# Shaping a nanobody against a Ner DNA-binding domain

The target is a Ner winged helix-turn-helix DNA-binding domain-containing protein from Alphaproteobacteria, and the sequence used may be just one domain of it.

Target sequence: MGKPKTVLDWQAIKAEVHRRGMTLTALAVRSGFHQSLLRKLNTTTHYEGQAALAAFIDQRPEDLWPTRYPKKTSGILDTAKWPPLESQKSNDHVDIRAAA

Starting binder, a 126-residue nanobody: QVQLQESGGGLVMTGGSLRLSCAVSGRTVSTYTMAWFRQAPGKEREFVSGMLPYIDMTYSADSVKDRFTISRDKTKNTVYLQMNSLKPEDTAVYYCAAKEPGSGLRRFAPENMAYWGQGTQVTVSS

The predicted pose of the binder on its target:
């Protein structure tokens, strides 16, 4: 009946980063993002930034932002009219490689 | 299915260097917490060095942190352990391991690793 507490709110996420001696700004830069990216995650979906922040605090990003998963295509972007750029790669690497 | 294959072990003199490799197949190496462990005869397996998914943040045991460096190469889907200033005490079988994100409380505990390589022997002689 009762649910274990498994979801951190945004303030708790920030506190966990700070307890580990890190700031969102420094973590963003160390993760290869613009310095403001991780602070925006409270209100803006960015799957790569979510993965990096979650990795730092050893959580799954879908546990921290359950309503943002499964990953979604933007409701505004019409990819039939505006196909993805030829050279653009998603940070969600396709895990099917011809590795065998 | 993820498979890990270590290589690069061997015999080296005290003060020498070796670079171990861990080839990862099945999935992109950046998506796992990657770690090296080692086990000397008669001792428990111990953490050596590890690396977080997606970011270049690394951790090392105090006994090796000024001598060993973990890195990864996404192009080759491989993790490396550069071992410098080797000592006889570094003699052990070295294991590559991978942990799923959020799969356990301690990211570098052996019991939380989902995948293990078979190990590569490093022997440091006087």
């Amino acid at each position: 009946m009762g649910k274990p507490k498994t979801v951190l709110d945004w303030q708790a996420i920030k506190a966990e980063v700070h307890r580990r001696g890190m700031t969102l700004t420094a973590l963003a830069v160390r993760s290869g993002f613009h310095q403001s990216l991780l602070r925006k995650l409270n209100t803006t979906t960015h799957y790569e930034g979510q993965a990096a922040l979650a990795a730092f605090i050893d959580q799954r990003p879908e546990d921290l932002w359950p309503t943002r998963y499964p990953k979604k295509t933007s409701g505004i972007l019409d990819t039939a009219k505006w196909p993805p750029l030829e050279s653009q790669k998603s940070n969600d690497h396709v895990d099917i490689r011809a590795a065998a | 299915q993820v498979q890990l294959q270590e290589s690069g072990g061997g015999l080296v003199m005290t003060g020498g260097s070796l670079r171990l490799s861990c080839a990862v197949s099945g999935r992109t190496v950046s998506t796992y917490t990657m770690a090296w462990f080692r086990q000397a005869p008669g001792k428990e397996r111990e953490f050596v060095s590890g690396m977080l998914p997606y970011i270049d943040m690394t951790y090392s045991a105090d006994s090796v942190k000024d001598r060993f460096t973990i890195s990864r190469d996404k192009t080759k889907n491989t993790v490396y352990l550069q071992m410098n200033s080797l000592k006889p005490e570094d003699t052990a079988v070295y294991y590559c391991a991978a942990k799923e994100p959020g799969s356990g409380l301690r990211r570098f505990a052996p019991e939380n690793m989902a995948y293990w390589g078979q190990g590569t022997q490093v022997t440091v002689s006087s």

The site combines helical target residues (R20, L27, R30, S31, A51, A52, A55, F56 and I57) with loop residues (M22, D58, Q59 and R60). The nanobody meets it with two of its variable loops, CDR2 and CDR3. Numbering runs sequentially along each chain and follows no antibody scheme.

All structures and binding effects here are computed, not measured, and may be mistaken. Each trial makes substitutions in the current lead, the best binder so far, and is judged against it.

## Trial 1: G26R, Y59T, G102F

Binder G26, in CDR1, has no steady target contact. Y59 in CDR2 grazes target F56, and G102 in CDR3 brushes target D58, Q59 and R60. What happens when all three change?

Prediction: The set is expected to hurt. The model cannot place the variant reliably. Phenylalanine may crowd the target loop where glycine fits, but no substitution is tested alone.

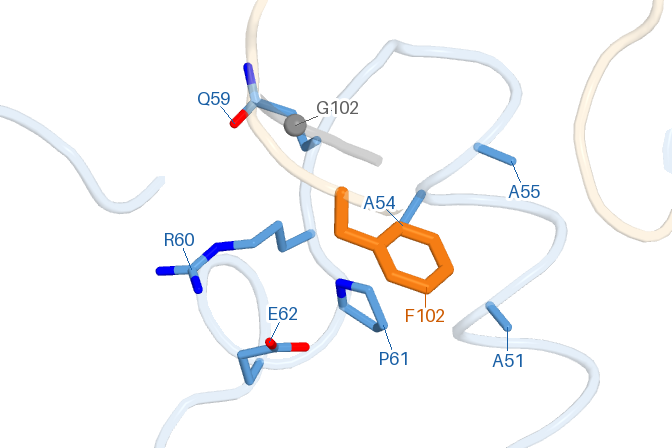
G102F overlaid on the earlier pose near target A55, Q59 and R60, with the old side chain gray, the new one orange and target residues blue. Here and below, any dashes link polar atoms that lie close in one sampled model; only those that persist from model to model count as bonds in the text.

## Trial 2: L52I, Y54R, G102N

In the binder's CDR2, L52 packs against target F56 and Y54 against target A51. G102 lies lightly against the target loop. How does this combination fare?

Prediction: Predicted affinity is lower, and no dependable pose emerges. Arginine puts a charge beside a nonpolar alanine, while isoleucine reshapes the contact with F56. Either could contribute, as could the loss of glycine.

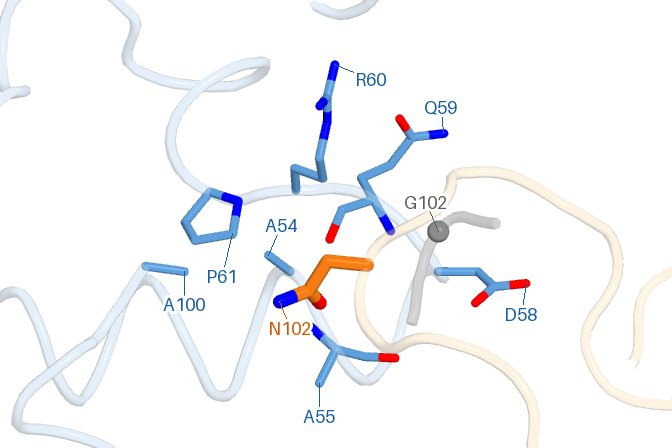
G102N with target D58, Q59 and R60.

## Trial 3: T28K, Y54R, G104R

Binder T28, in CDR1, makes no lasting contact, Y54 rests on target A51, and G104 in CDR3 just reaches target D58. What do three added positive charges do?

Prediction: They are predicted to be harmful, leaving the binding mode uncertain. An acidic residue nearby evidently does not guarantee a gain from arginine, perhaps because target R20 is also in the neighborhood.

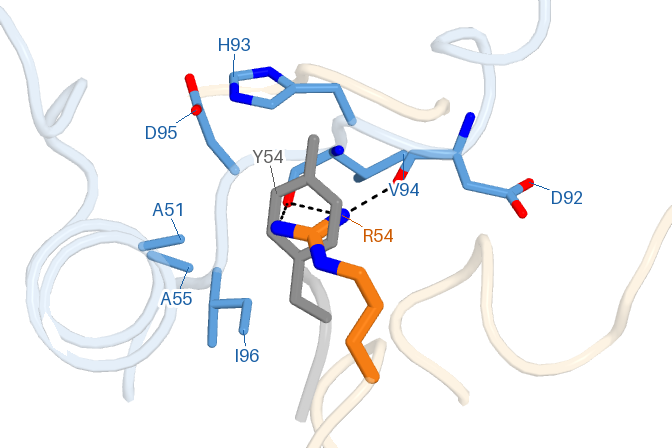
Y54R with target A51 and A55.

## Trial 4: P53T, P101Y, L105H

Binder P53 in CDR2 sits against target A55. In CDR3, P101 grazes target R60 and L105 grazes target D58. What follows from replacing both prolines and the leucine?

Prediction: The variant is less likely to bind, by the model, which finds no convincing pose. Proline restricts the backbone, so losing it may loosen a loop, though the individual effects cannot be separated.

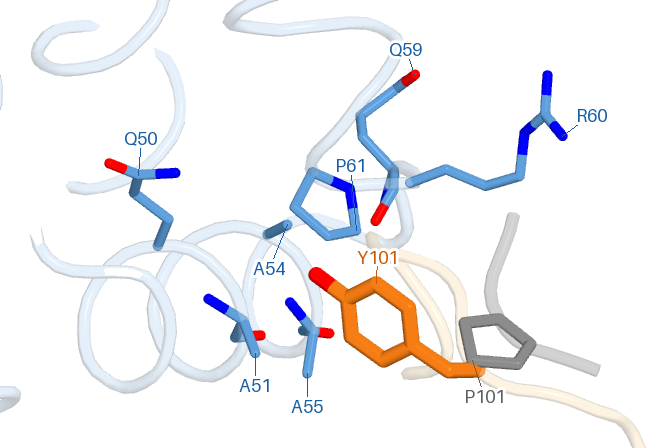
P101Y overlaid on the earlier pose near target A55, Q59 and R60.

## Trial 5: L52T, L105E, R107Y

Binder L52 leans on target F56, and L105 skims target D58. R107 in CDR3 hydrogen-bonds to the F56 backbone and packs against D58, but lies near the like charge of target R20. How do these substitutions balance out?

Prediction: Together they are expected to hurt, and the pose becomes unreliable. Any relief of repulsion from R20 may be outweighed by putting glutamate near acidic D58, or a small polar threonine against F56.

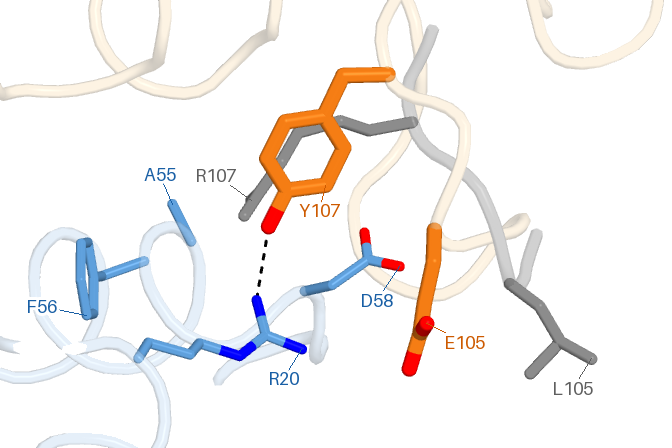
R107Y and L105E with target R20, A55, F56 and D58.

## Trial 6: S103G

Binder S103 lies between two CDR3 glycines and has no steady contact with the target. Does removing its side chain matter?

Prediction: Predicted affinity is higher, and S103G is carried forward into the current lead. G103 now lightly touches target D58 and Q59. Glycine permits backbone angles that serine disfavors, so a run of three may let CDR3 settle closer to the target loop.

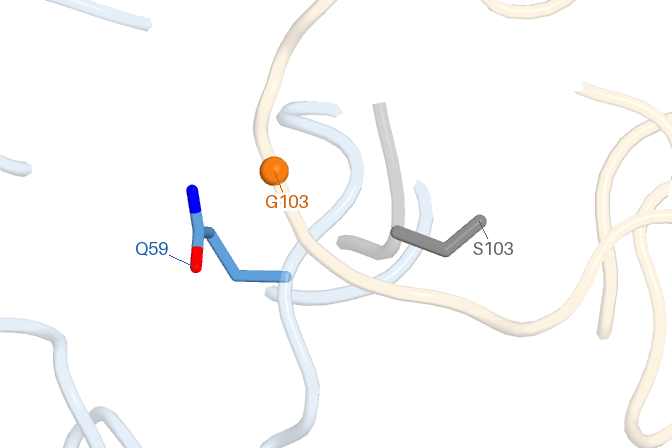
S103G near target Q59, with the old binder overlaid on the new pose.

## Trial 7: Y54F, Y59M, E100Y

Binder Y54 contacts target A51, Y59 brushes target F56, and E100 in CDR3 brushes target D58. What is the effect of making all three less polar?

Prediction: The set is predicted to be very harmful, with no trustworthy pose. Y54F removes only a hydroxyl, whereas E100Y trades a charge for a bulky ring. These light contacts do not explain so large a loss.

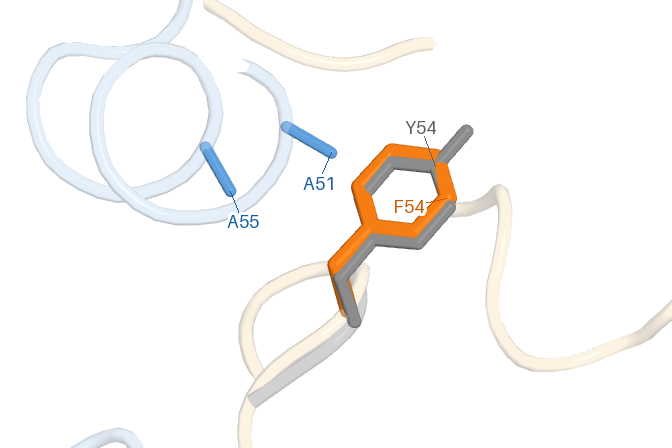
Y54F overlaid on the earlier pose near target A51 and A55.

## Trial 8: L52V

Binder L52 packs against target F56. How does a shorter hydrophobic side chain do here?

Prediction: Valine is expected to hurt, and the model loses confidence in the pose. This time position 52 is isolated. Valine branches right next to the backbone and probably lacks the reach and shape that let leucine meet the aromatic ring.

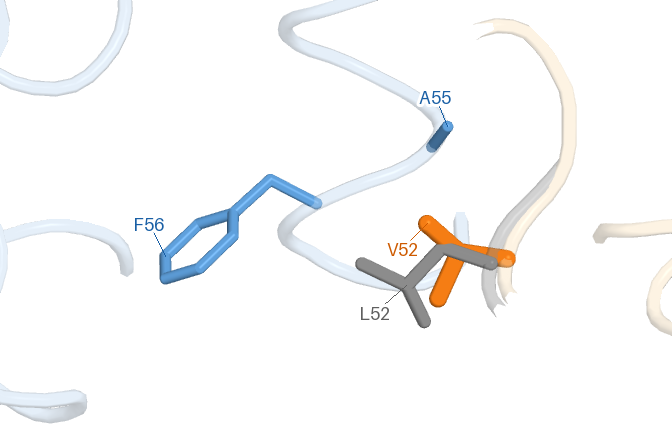
L52V with target A55 and F56.

## Trial 9: T28A, L105R, R107H

In the current lead, binder T28 and L105 have no steady contacts. R107 hydrogen-bonds to the backbone of target A55 and F56 and packs on D58, still close to target R20. What does shifting the arginine along CDR3 bring?

Prediction: The variant is more likely to bind, by the model, and all three substitutions are kept. H107 preserves the hydrogen bonds and packing, and as a mostly neutral residue it plausibly eases repulsion from R20. The backbone of R105 now hydrogen-bonds to target D58, and that of binder G104 to target R20. A28 stays out of contact. The CDR3 pair is the likelier cause, though neither member is isolated.

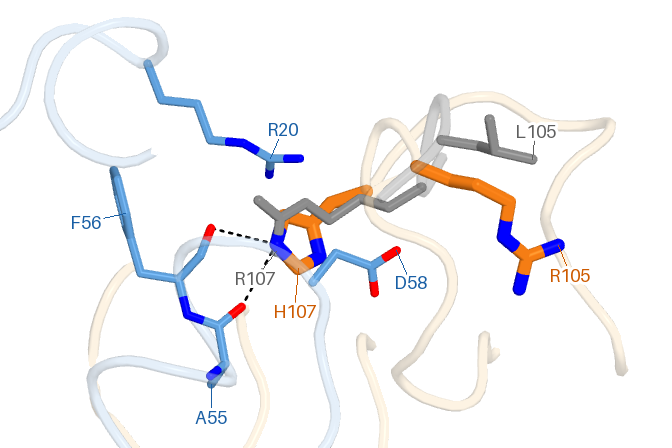
R107H and L105R with target R20, A55, F56 and D58.

## Trial 10: I55V, R105L, H107P

Binder I55 in CDR2 packs on target A52. R105 bonds through its backbone to target D58, and H107 bonds to the backbone of target A55 and F56. How do three nonpolar replacements fare?

Prediction: Predicted affinity is far lower, and no pose is credible. Proline cannot donate hydrogen bonds as histidine does and may distort CDR3. The shorter valine and the return to leucine could add to the loss.

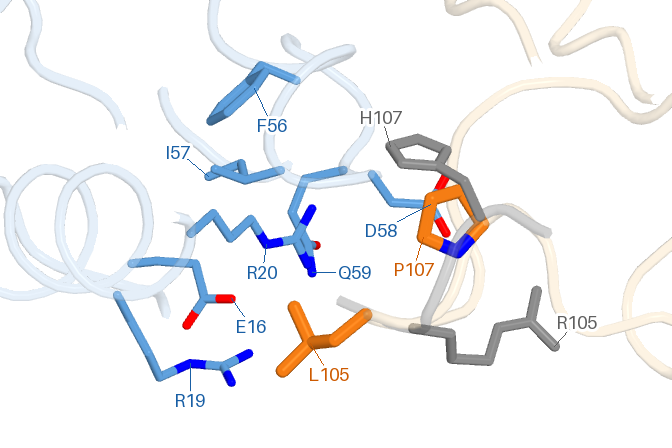
H107P and R105L with target R20, F56 and D58.

## Trial 11: Y54V, Y59M, P101M

Binder Y54 rests on target A51, Y59 grazes target F56, and P101 now packs against target R60. What happens when these rings give way to valine and methionines?

Prediction: The set is expected to help greatly and joins the current lead. The pose shifts: V54 packs on both target A51 and A55, M101 also reaches A55, and M59 has no steady contact. Alanines leave a shallow nonpolar surface, which a compact valine and a flexible methionine may cover more snugly. Y59M also appears in trial 7, so it does not ensure a gain by itself.

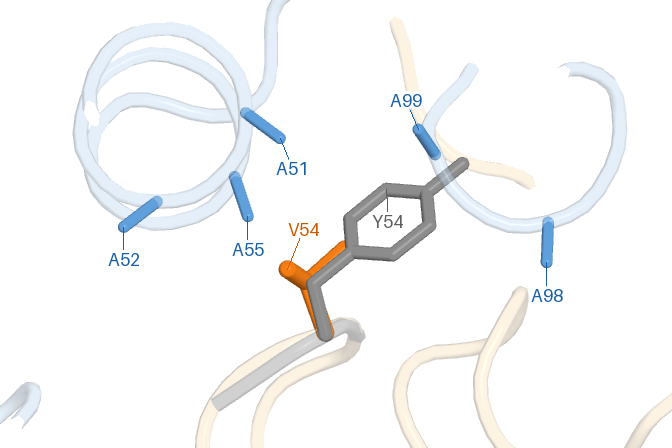
Y54V with target A51, A52 and A55.

## Trial 12: Y32L

Binder Y32, in CDR1, has no lasting contact with the target. What does leucine do in its place?

Prediction: The substitution is predicted to be harmless but no improvement, so the current lead keeps tyrosine. L32 also stays out of contact, which probably explains the similar result.

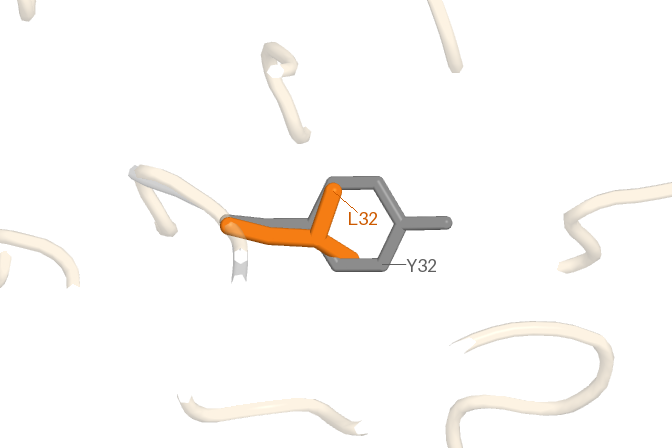
Y32L, with no target residue near enough to be drawn.

## Trial 13: V54T, K99N, R105T

Binder V54 covers target A51 and A55, and K99 in CDR3 forms a salt bridge with target D58. The R105 backbone now hydrogen-bonds to target R20 as well as D58. How do neutral polar side chains perform?

Prediction: The variant is much less likely to bind, by the model, and has no settled pose. Asparagine cannot form the salt bridge, and threonine at 54 brings a hydroxyl to a nonpolar patch. Both are plausible costs, and R105T may add another.

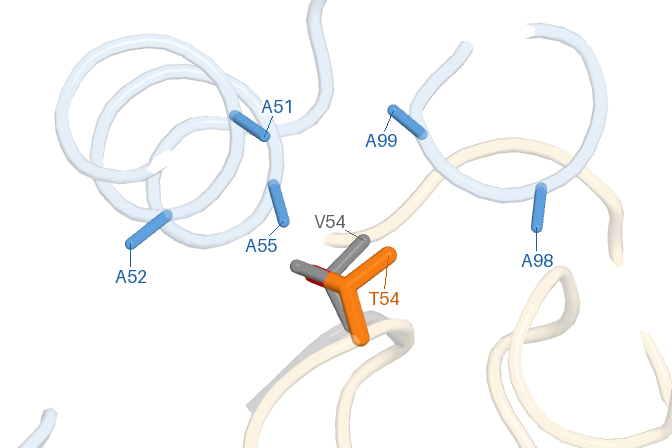
V54T overlaid on the earlier pose near target A51, A52 and A55.

## Trial 14: L52I, M101F, G104I

Binder L52 packs on target F56 and M101 on target A55. The G104 backbone hydrogen-bonds to target R20 and D58, including the D58 backbone. What do these hydrophobic substitutions do?

Prediction: They are expected to hurt badly, and the model cannot dock the variant with confidence. Isoleucine at 104 may prevent the close backbone approach that glycine allows. The other two could also disturb packing, so the blame cannot be assigned.

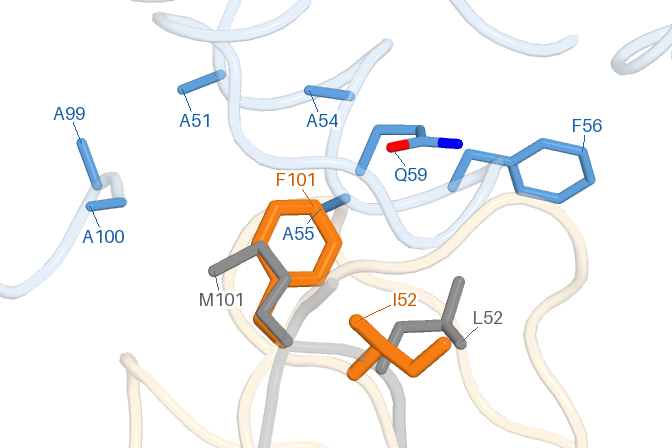
M101F and L52I overlaid on the earlier pose near target A51, A55 and F56.

## Trial 15: L52R

Binder L52 sits against the ring of target F56. Arginine can stack on aromatic rings, so how does it compare?

Prediction: Predicted affinity is much lower, with no reliable pose. A long, charged side chain probably fits poorly in this nonpolar contact. Every variant that replaces L52 loses ground, which suggests that both leucine's shape and its hydrophobicity matter.

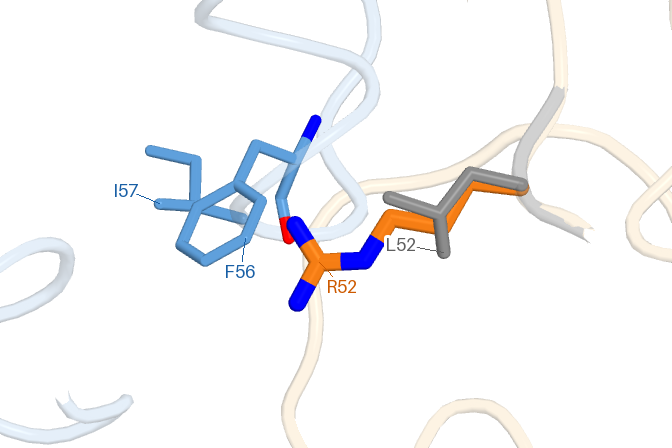
L52R with target F56 and I57.

## Trial 16: E100N

Binder E100 only brushes target D58, another acidic residue. What comes of removing its charge?

Prediction: The substitution is predicted to be very harmful, and the pose becomes doubtful. The target contacts do not explain this. Glutamate may help hold CDR3 in shape, which would also fit the loss in trial 7, where E100Y is present.

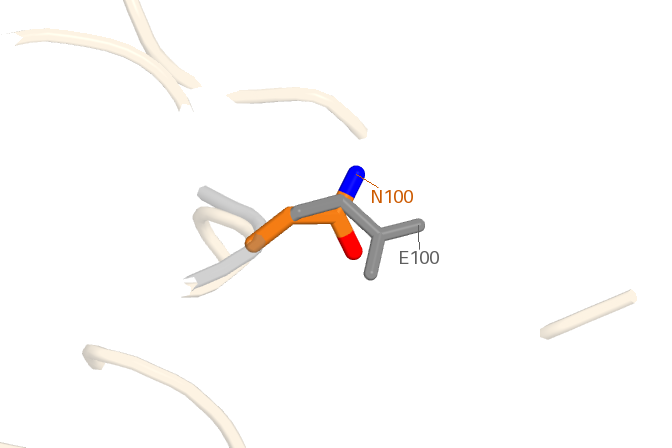
E100N, with no target residue close enough to be shown.

## The best design

The best design comes from trial 11 and carries T28A, Y54V, Y59M, P101M, S103G, L105R and R107H. It is predicted to bind far better than the start, and the model is confident in its interface.

Final sequence: QVQLQESGGGLVMTGGSLRLSCAVSGRAVSTYTMAWFRQAPGKEREFVSGMLPVIDMTMSADSVKDRFTISRDKTKNTVYLQMNSLKPEDTAVYYCAAKEMGGGRRHFAPENMAYWGQGTQVTVSS

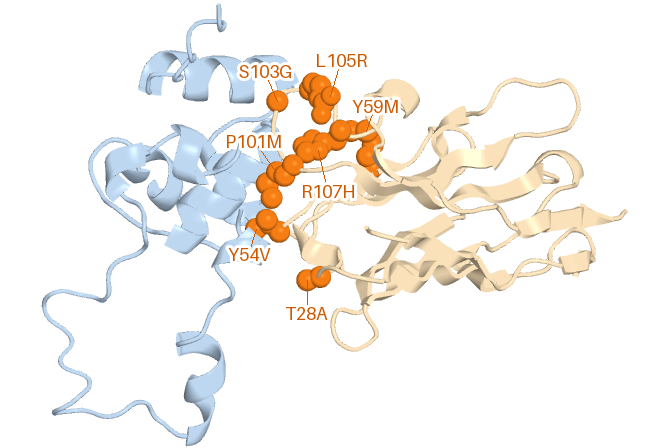
The whole final complex, with the target pale blue, the binder pale orange and side chains that differ from the start as orange spheres.

## What this target wants from a binder

On the target's helices, the predictions favor nonpolar side chains of well-matched size. Binder L52 and M57 pack on target F56, with M57 also reaching R30. Binder P53, V54 and M101 cover target A55, V54 also meets A51, and I55 contacts S31 and A52. Leucine at 52 has the most direct support, while M57 is never varied.

Around target D58 and R20, the predictions favor a salt bridge and close backbone contact. Binder K99 pairs with D58. The backbone of G102, G103, G104 and R105 hydrogen-bonds to D58, and the last two also bond to R20. Binder H107 bonds to the backbone of target A55 and F56 without a full positive charge near R20.

The predictions argue against replacing binder L52 or E100, although E100 hardly touches the target. Less certainly, because they are only tested in combinations, they disfavor side chains at 102 and 104, charged or polar replacements at 54, aromatic rings at 101, proline at 107 and loss of the lysine at 99.